The surface this binder covered on TraR, a transcriptional activator from Rhizobium radiobacter, was mostly helical: an alanine-rich patch with polar and charged side chains around it. The binder was a 74-residue miniprotein that began with its first and third helices against that patch.

Target sequence: MQHWLDKLTDLAAIEGDECILKTGLADIADHFGFTGYAYLHIQHRHITAVTNYHRQWQSTYFDKKFEALDPVVKRARSRKHIFTWSGEHERPTLSKDERAFYDHASDFGIRSGITIPIKTANGFMSMFTMASDKPVIDLDREIDAVAAAATIGQIHARISFLRTTPTAEDAAWLDPKEATYLRWIAVGKTMEEIADVEGVKYNSVRVKLREAMKRFDVRSKAHLTALAIRRKLI

Starting binder: MSRKELFRKTNKKFLIEALKFFREEYEGGTLSEEKAREFLEKFLKENPHLNDEEREFITLTVETMYSVLESMRQ

Co-folded model of the target and the binder:
Amino acid sequence: MQHWLDKLTDLAAIEGDECILKTGLADIADHFGFTGYAYLHIQHRHITAVTNYHRQWQSTYFDKKFEALDPVVKRARSRKHIFTWSGEHERPTLSKDERAFYDHASDFGIRSGITIPIKTANGFMSMFTMASDKPVIDLDREIDAVAAAATIGQIHARISFLRTTPTAEDAAWLDPKEATYLRWIAVGKTMEEIADVEGVKYNSVRVKLREAMKRFDVRSKAHLTALAIRRKLI
Amino acid sequence: MSRKELFRKTNKKFLIEALKFFREEYEGGTLSEEKAREFLEKFLKENPHLNDEEREFITLTVETMYSVLESMRQ
Repeated sequence: MQHWLDKLTDLAAIEGDECILKTGLADIADHFGFTGYAYLHIQHRHITAVTNYHRQWQSTYFDKKFEALDPVVKRARSRKHIFTWSGEHERPTLSKDERAFYDHASDFGIRSGITIPIKTANGFMSMFTMASDKPVIDLDREIDAVAAAATIGQIHARISFLRTTPTAEDAAWLDPKEATYLRWIAVGKTMEEIADVEGVKYNSVRVKLREAMKRFDVRSKAHLTALAIRRKLI
Repeated sequence: MSRKELFRKTNKKFLIEALKFFREEYEGGTLSEEKAREFLEKFLKENPHLNDEEREFITLTVETMYSVLESMRQ
């Protein structure tokens, strides 16, 4: 108890780099009887993964773009709470392709698991999974359920804290001028009207909004405005 | 003591108390969202040195522990 508790508190230390996080996640997953873990961050068509899953499975997963088919990813997109899954227990409700997906995953020891859906500050989706090579998770008999819940809770809080705190690499944020211009857009001002109100040149407004749209990967001021409001950037 | 060292010690204290609370309530069949919230509020009140981010970390941990245990209970 004392040793894993110390490891858990070290993992929760927010300043660790990714290498320390990966080592800690693998140790904790193994301690609770999970054979693997995966952290996925999905933004549009790009997937970033931190995982100890077999390399061959990782290659197949990304080459075949399995994120569109993966039933766990589909459920994570629609759920806001932690959920468990079992390819074998879910089989009657799965499509032929979804059954084939789980059959392939089971060849790599990925048969059941726990998944934590995580919303990021920029509106993209992340998820953390611990996977088992057993047909169903039985945490009441083989794993201390309360200790596992505490571990998952600390991991979820650690990951959520990282994803809600902007970084230069992951954060999409507005500088003060961009935020001011978007607030005017939100109330229906044209770029010409914004330039007049703010005492700046039209091209200055246009360039600022264009650069913000590029950084947020959106194609219109309307989309940028909706995104900024939804993420509370304005 | 640095702020980070203080929080690490507080988080360890929290985990010890949370493990005791959730073990008693989960294994006793009396765990509820209301009781988990009461545990959280008491812990936060007793540890006023926590800043907003540290309080959110503890809050998310308690909420997640409750959610996981309810999911396992079916």

All the structures here, and all the gains, losses and ties, were computed rather than measured. At each step a script made substitutions in the template, meaning the best design so far.

Step 1 was Y26N/F57L. Binder Y26 lay against TraR A145 and V146, and F57 against TraR A12, Q154, A157 and R158. My read of the prediction was that it probably made no real difference. N26 only grazed the target's V146, while L57 gave up A12 and Q154 but reached F161. Keeping a hydrophobic side chain at 57 may have been enough.

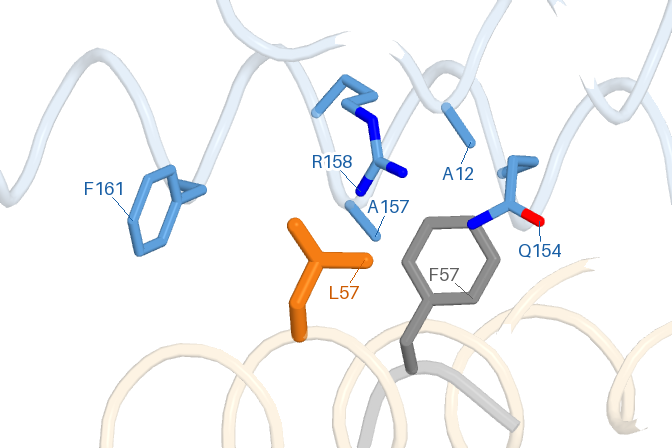
F57L, with the old side chain gray, the new one orange, and TraR A12, Q154, A157, R158 and F161 blue. The close-ups each come from a single predicted structure, whose polar contacts are dashed; the discussion ignores those that don't recur across predictions.

Step 2 was K12R/L19I/L60E. K12 paired with TraR D6 and touched T9, L19 met TraR W4 and V146, and L60 rested on TraR A157. Predicted binding resembled the template's. R12 kept the salt bridge, I19 added the target's A150, and E60 hydrogen-bonded to its H156. Losses elsewhere, including a salt bridge to TraR E15, may have offset these additions.

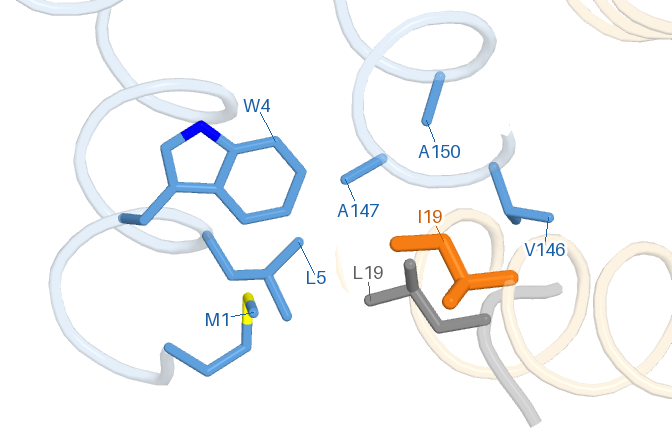
L19I beside TraR W4, L5, V146 and A150.

Step 3 was L19K/E63Q. L19, in the first helix, touched TraR W4 and V146; E63, in the third, had no lasting partner. The predicted effect on affinity was beneficial, and this became the template. K19 lay along the target's V146 and A150, as lysine's long hydrocarbon stem allows, while Q63 remained free. Several first-helix contacts disappeared, so the contacts did not explain the gain.

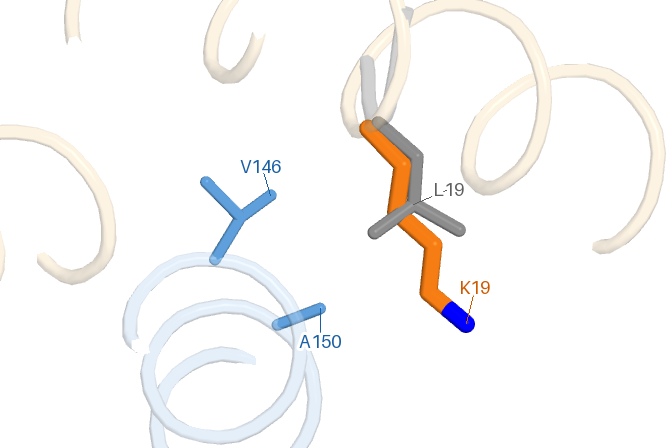
L19K near TraR V146 and A150, with the old binder overlaid on the new pose.

Step 4 was R37V/T61Q/Q63E. Of these, only T61 had steady partners, touching TraR G153 and hydrogen-bonding to Q154. The computed effect on binding was neutral. Q61 kept the hydrogen bond but lost G153, E63 brushed TraR H223, and V37 stayed clear. Glutamine could apparently take over threonine's polar role.

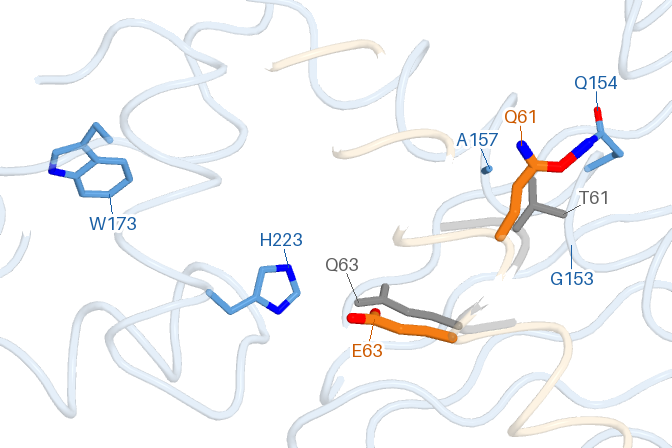
T61Q and Q63E with TraR G153, Q154, W173 and H223.

Step 5 was Q63K/T64V/S71D. Q63 was free, T64 sat against TraR I152, G153 and H156, and S71 hydrogen-bonded to the backbone of TraR K80. The variant was predicted to bind about as well as the template. V64, similar in shape to threonine, kept its neighbours and added the target's I118. D71 made a backbone hydrogen bond with TraR H81, and K63 found no partner. These looked like roughly even trades.

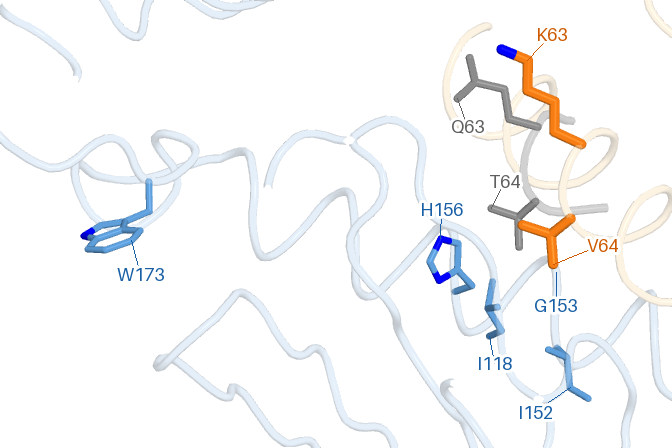
T64V and Q63K with TraR I118, I152, G153, H156 and W173.

Step 6 was K4A/K9L/Q63M. K4 touched TraR E15, while K9 and Q63 had no regular contacts. The prediction came out affinity-neutral. A4 lost its contact, L9 made none, and M63 reached TraR R219. The two lysines were probably contributing little.

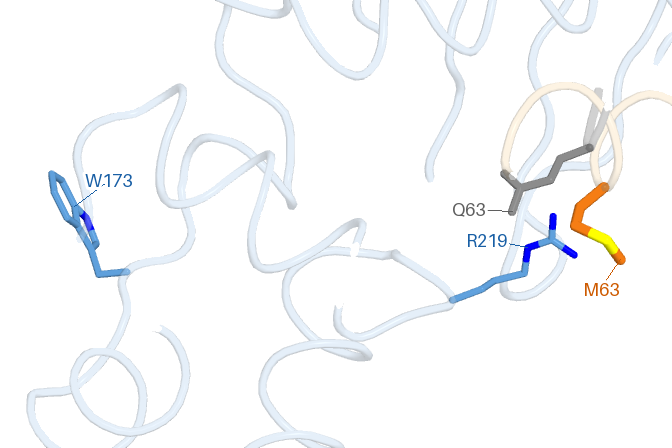
Q63M with TraR W173 and R219.

Step 7 was E33R/E53K/R73Q. E53 leaned on TraR F161, and the other two had no stable partners. I read this prediction as a probable slight gain in affinity, and all three substitutions were carried forward. R33 brought the second helix into contact with TraR L233, K53 kept F161, and Q73 stayed free. Either the new contact or the more positive charge might have helped.

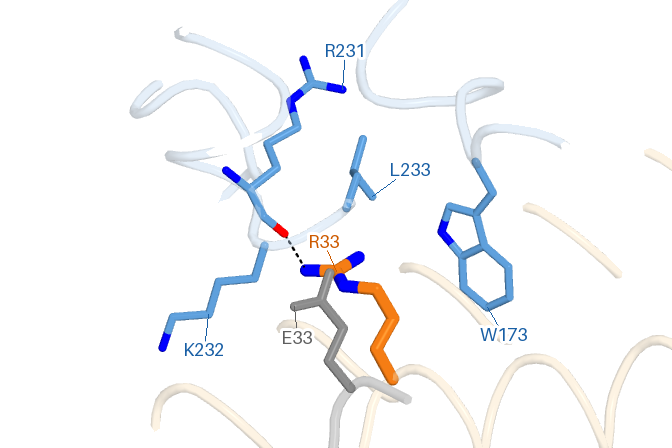
E33R with TraR W173, R231, K232 and L233.

Step 8 was E56M/L60I/M72L. E56 touched the target's F161, L60 its A157, and M72 its H81 and A145. Modelled binding was much like the template's. M56 stayed on F161, I60 added TraR E169, and L72 exchanged A145 for TraR K80. Binder S71 lost its backbone hydrogen bond, so gains and losses may have cancelled.

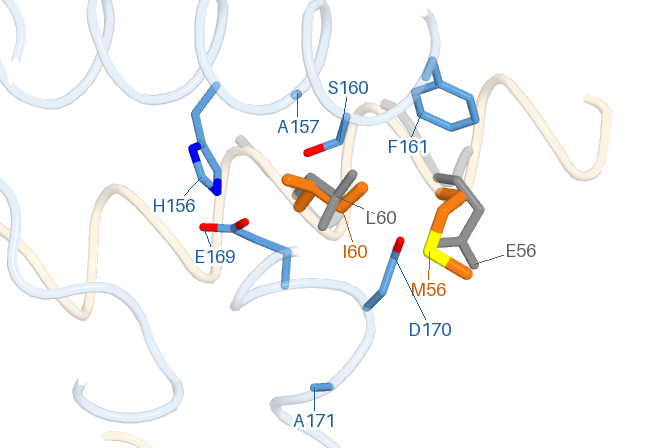
L60I and E56M with TraR A157, F161 and E169.

Step 9 was N11Y/L60K/S71Q. N11 touched TraR A13 and hydrogen-bonded to Q154, L60 met TraR A157, and S71 bonded to the target's K80 backbone. The expected effect on affinity was detrimental. K60 gained a salt bridge to TraR D170 and a hydrogen bond to T167, and Q71 reached TraR P117. However, both Y11 and the binder's unchanged T61 lacked the earlier hydrogen bonds to Q154. My guess was that the bulky tyrosine disturbed this polar cluster, though it was never tested alone.

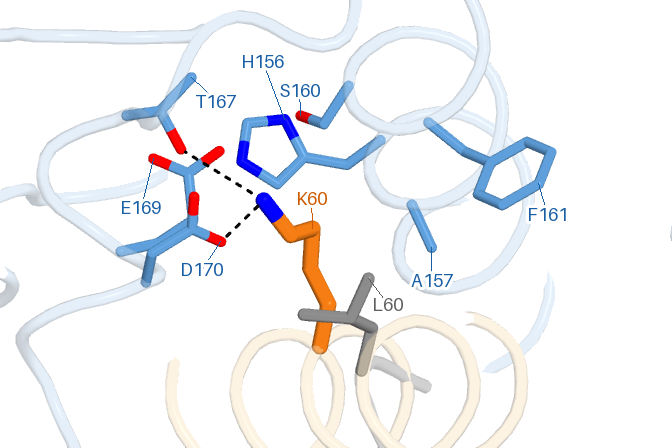
L60K with TraR H156, A157, T167, E169 and D170.

Step 10 was K4A/E56M/V68F. K4 grazed TraR E15, E56 lay on TraR F161, and V68 met TraR I118 and A149. The predicted effect on binding was positive, making this the template. A4 had no partner, M56 spanned the target's F161, P166 and A171, and F68 fitted against its I82, I116 and A149. Binder V62 also picked up TraR W173. Broader hydrophobic burial was a plausible cause, but K4A and E56M had each appeared in a neutral step, so the combination may have mattered.

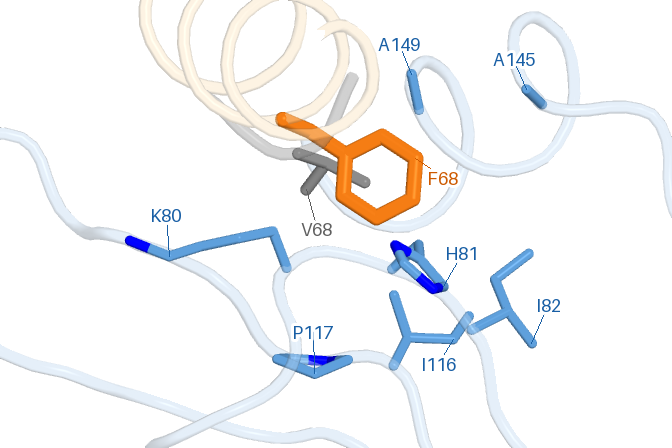
V68F with TraR I82, I116, P117 and A149.

Step 11 was Q63K/F68V. By now Q63 hydrogen-bonded to the backbone of TraR D170 and A171 and touched W173, while F68 met TraR I82, I116 and A149. In the model, this variant was about as effective a binder as the template. K63 made similar backbone bonds, and V68 retained only A149. Binder M72 picked up I82, perhaps compensating. This argued against crediting the previous gain to phenylalanine alone.

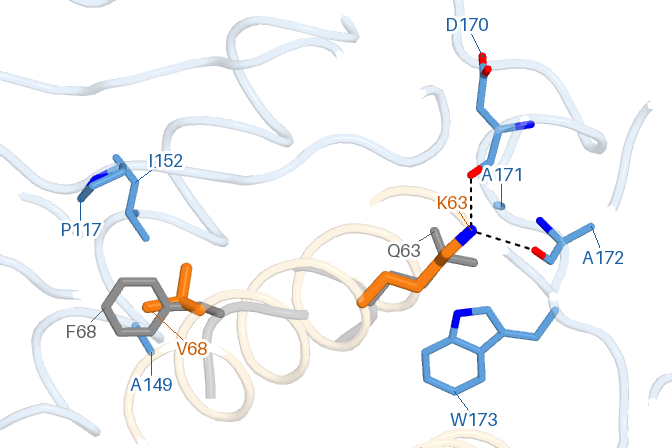
Q63K and F68V with TraR A149, D170, A172 and W173.

Step 12 was K12R/M56F/E70Q. K12 skimmed the target's D10, M56 covered its F161, P166 and A171, and E70 formed a salt bridge with its K119. The computed verdict was affinity-neutral. R12 and Q70 had no lasting contacts, and F56 lay against TraR P166, D170 and A171. Another large hydrophobic residue seemed acceptable at 56, and the salt bridge looked dispensable.

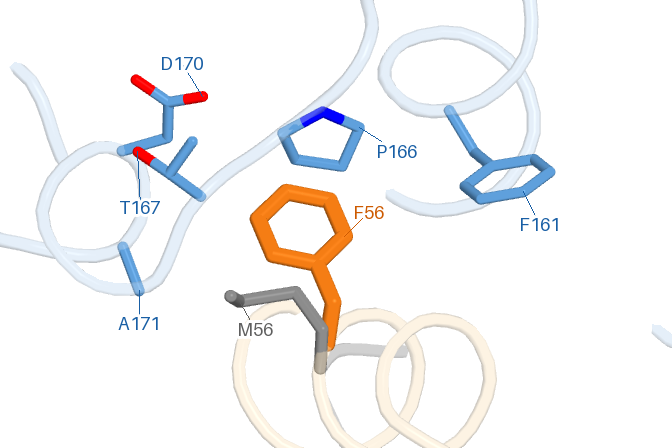
M56F with TraR F161, P166, D170 and A171.

Step 13 was R37K/K42F/L60I. In the second helix, R37 touched TraR W173 and K42 had no partner; L60 met TraR A157, P166 and D170. My read was a slight gain in predicted affinity, and this became the template. K37 and I60 kept the same neighbours, and F42 stayed off the target. Isoleucine's branching may have fitted better here, but the contacts offered no clear explanation, and L60I had been part of a tie in step 8.

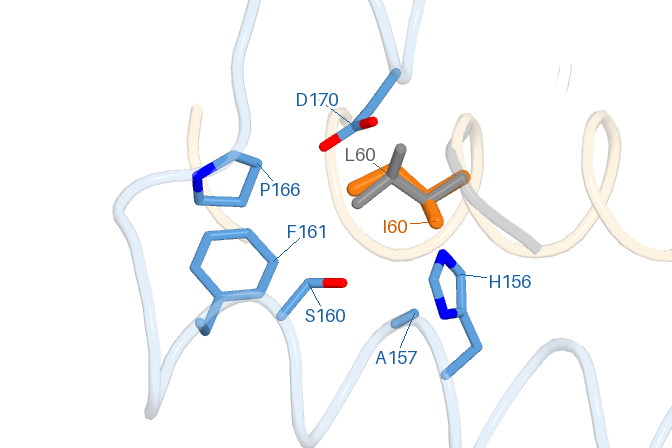
L60I with TraR A157, F161, P166 and D170.

Step 14 was K37R/F42K/Q63K. K37 and Q63 both touched TraR W173, Q63 also bonded to the target's A172 backbone, and F42 was free. Predicted binding stayed close to the template's. R37 kept W173, K42 made no contact, and K63 added a bond to the backbone of TraR D170. Undoing two of the previous substitutions at no clear cost hinted that I60 had mattered, although Q63K clouded the comparison.

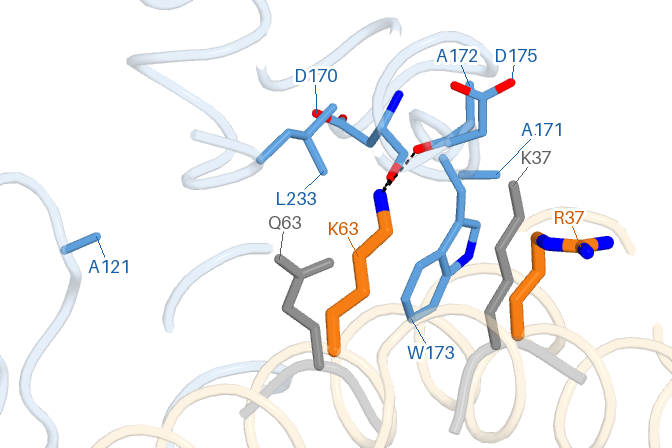
Q63K and K37R with TraR D170, A171, A172 and W173.

Step 15 was I60E/Q63E/M72F. I60 sat against TraR A157, P166 and D170, Q63 engaged the target's A172 backbone and W173, and M72 touched its H81 and A145. The modelled effect on affinity was detrimental. E60 kept only A157, E63 traded its backbone bond for one to W173, and F72 added TraR K80. Glutamate had been tolerated at 60 and 63 in steps 2 and 4, before those positions engaged the stretch around D170. Once they did, repulsion from that aspartate may have become costly, though M72F could also have contributed.

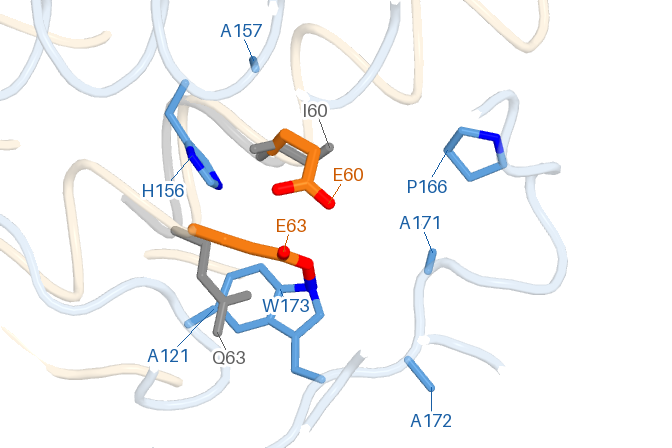
Q63E and I60E with TraR A121, A157, P166, A172 and W173.

The best design overall came from step 13 and was predicted to be far better than the start. It carried K4A/L19K/E33R/R37K/K42F/E53K/E56M/L60I/E63Q/V68F/R73Q.

Final binder: MSRAELFRKTNKKFLIEAKKFFREEYEGGTLSREKAKEFLEFFLKENPHLNDKERMFITITVQTMYSFLESMQQ

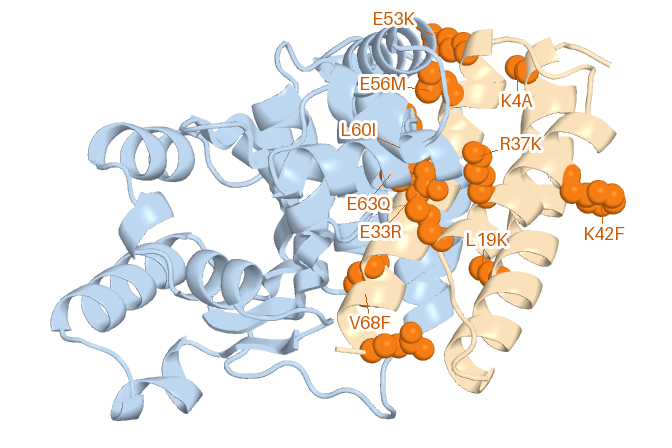
The final complex, with TraR pale blue, the binder pale orange, and side chains that differ from the start as orange spheres.

Taken together, the predictions favored a largely hydrophobic third helix along TraR's alanine-rich face. Binder F57, T64, M65, F68 and L69 formed that core, with leucine tolerated at 57 and valine at 64 or 68. Beside it, binder N11 and T61 supplied hydrogen bonds to TraR Q154. The first helix also offered long basic side chains, K19 and R23, which covered the target's V146 while pairing with its D6 and D144.

The favored designs also reached the TraR segment from P166 to W173, using a large hydrophobic residue at 56, isoleucine or leucine at 60, a hydrogen-bond donor such as glutamine or lysine at 63, and basic side chains at 33 and 37 against the tryptophan. The things to avoid, both inferred from combined substitutions, were bulk at 11 that cost the Q154 hydrogen bonds, and acidic residues at 60 and 63 once the binder lay against TraR D170.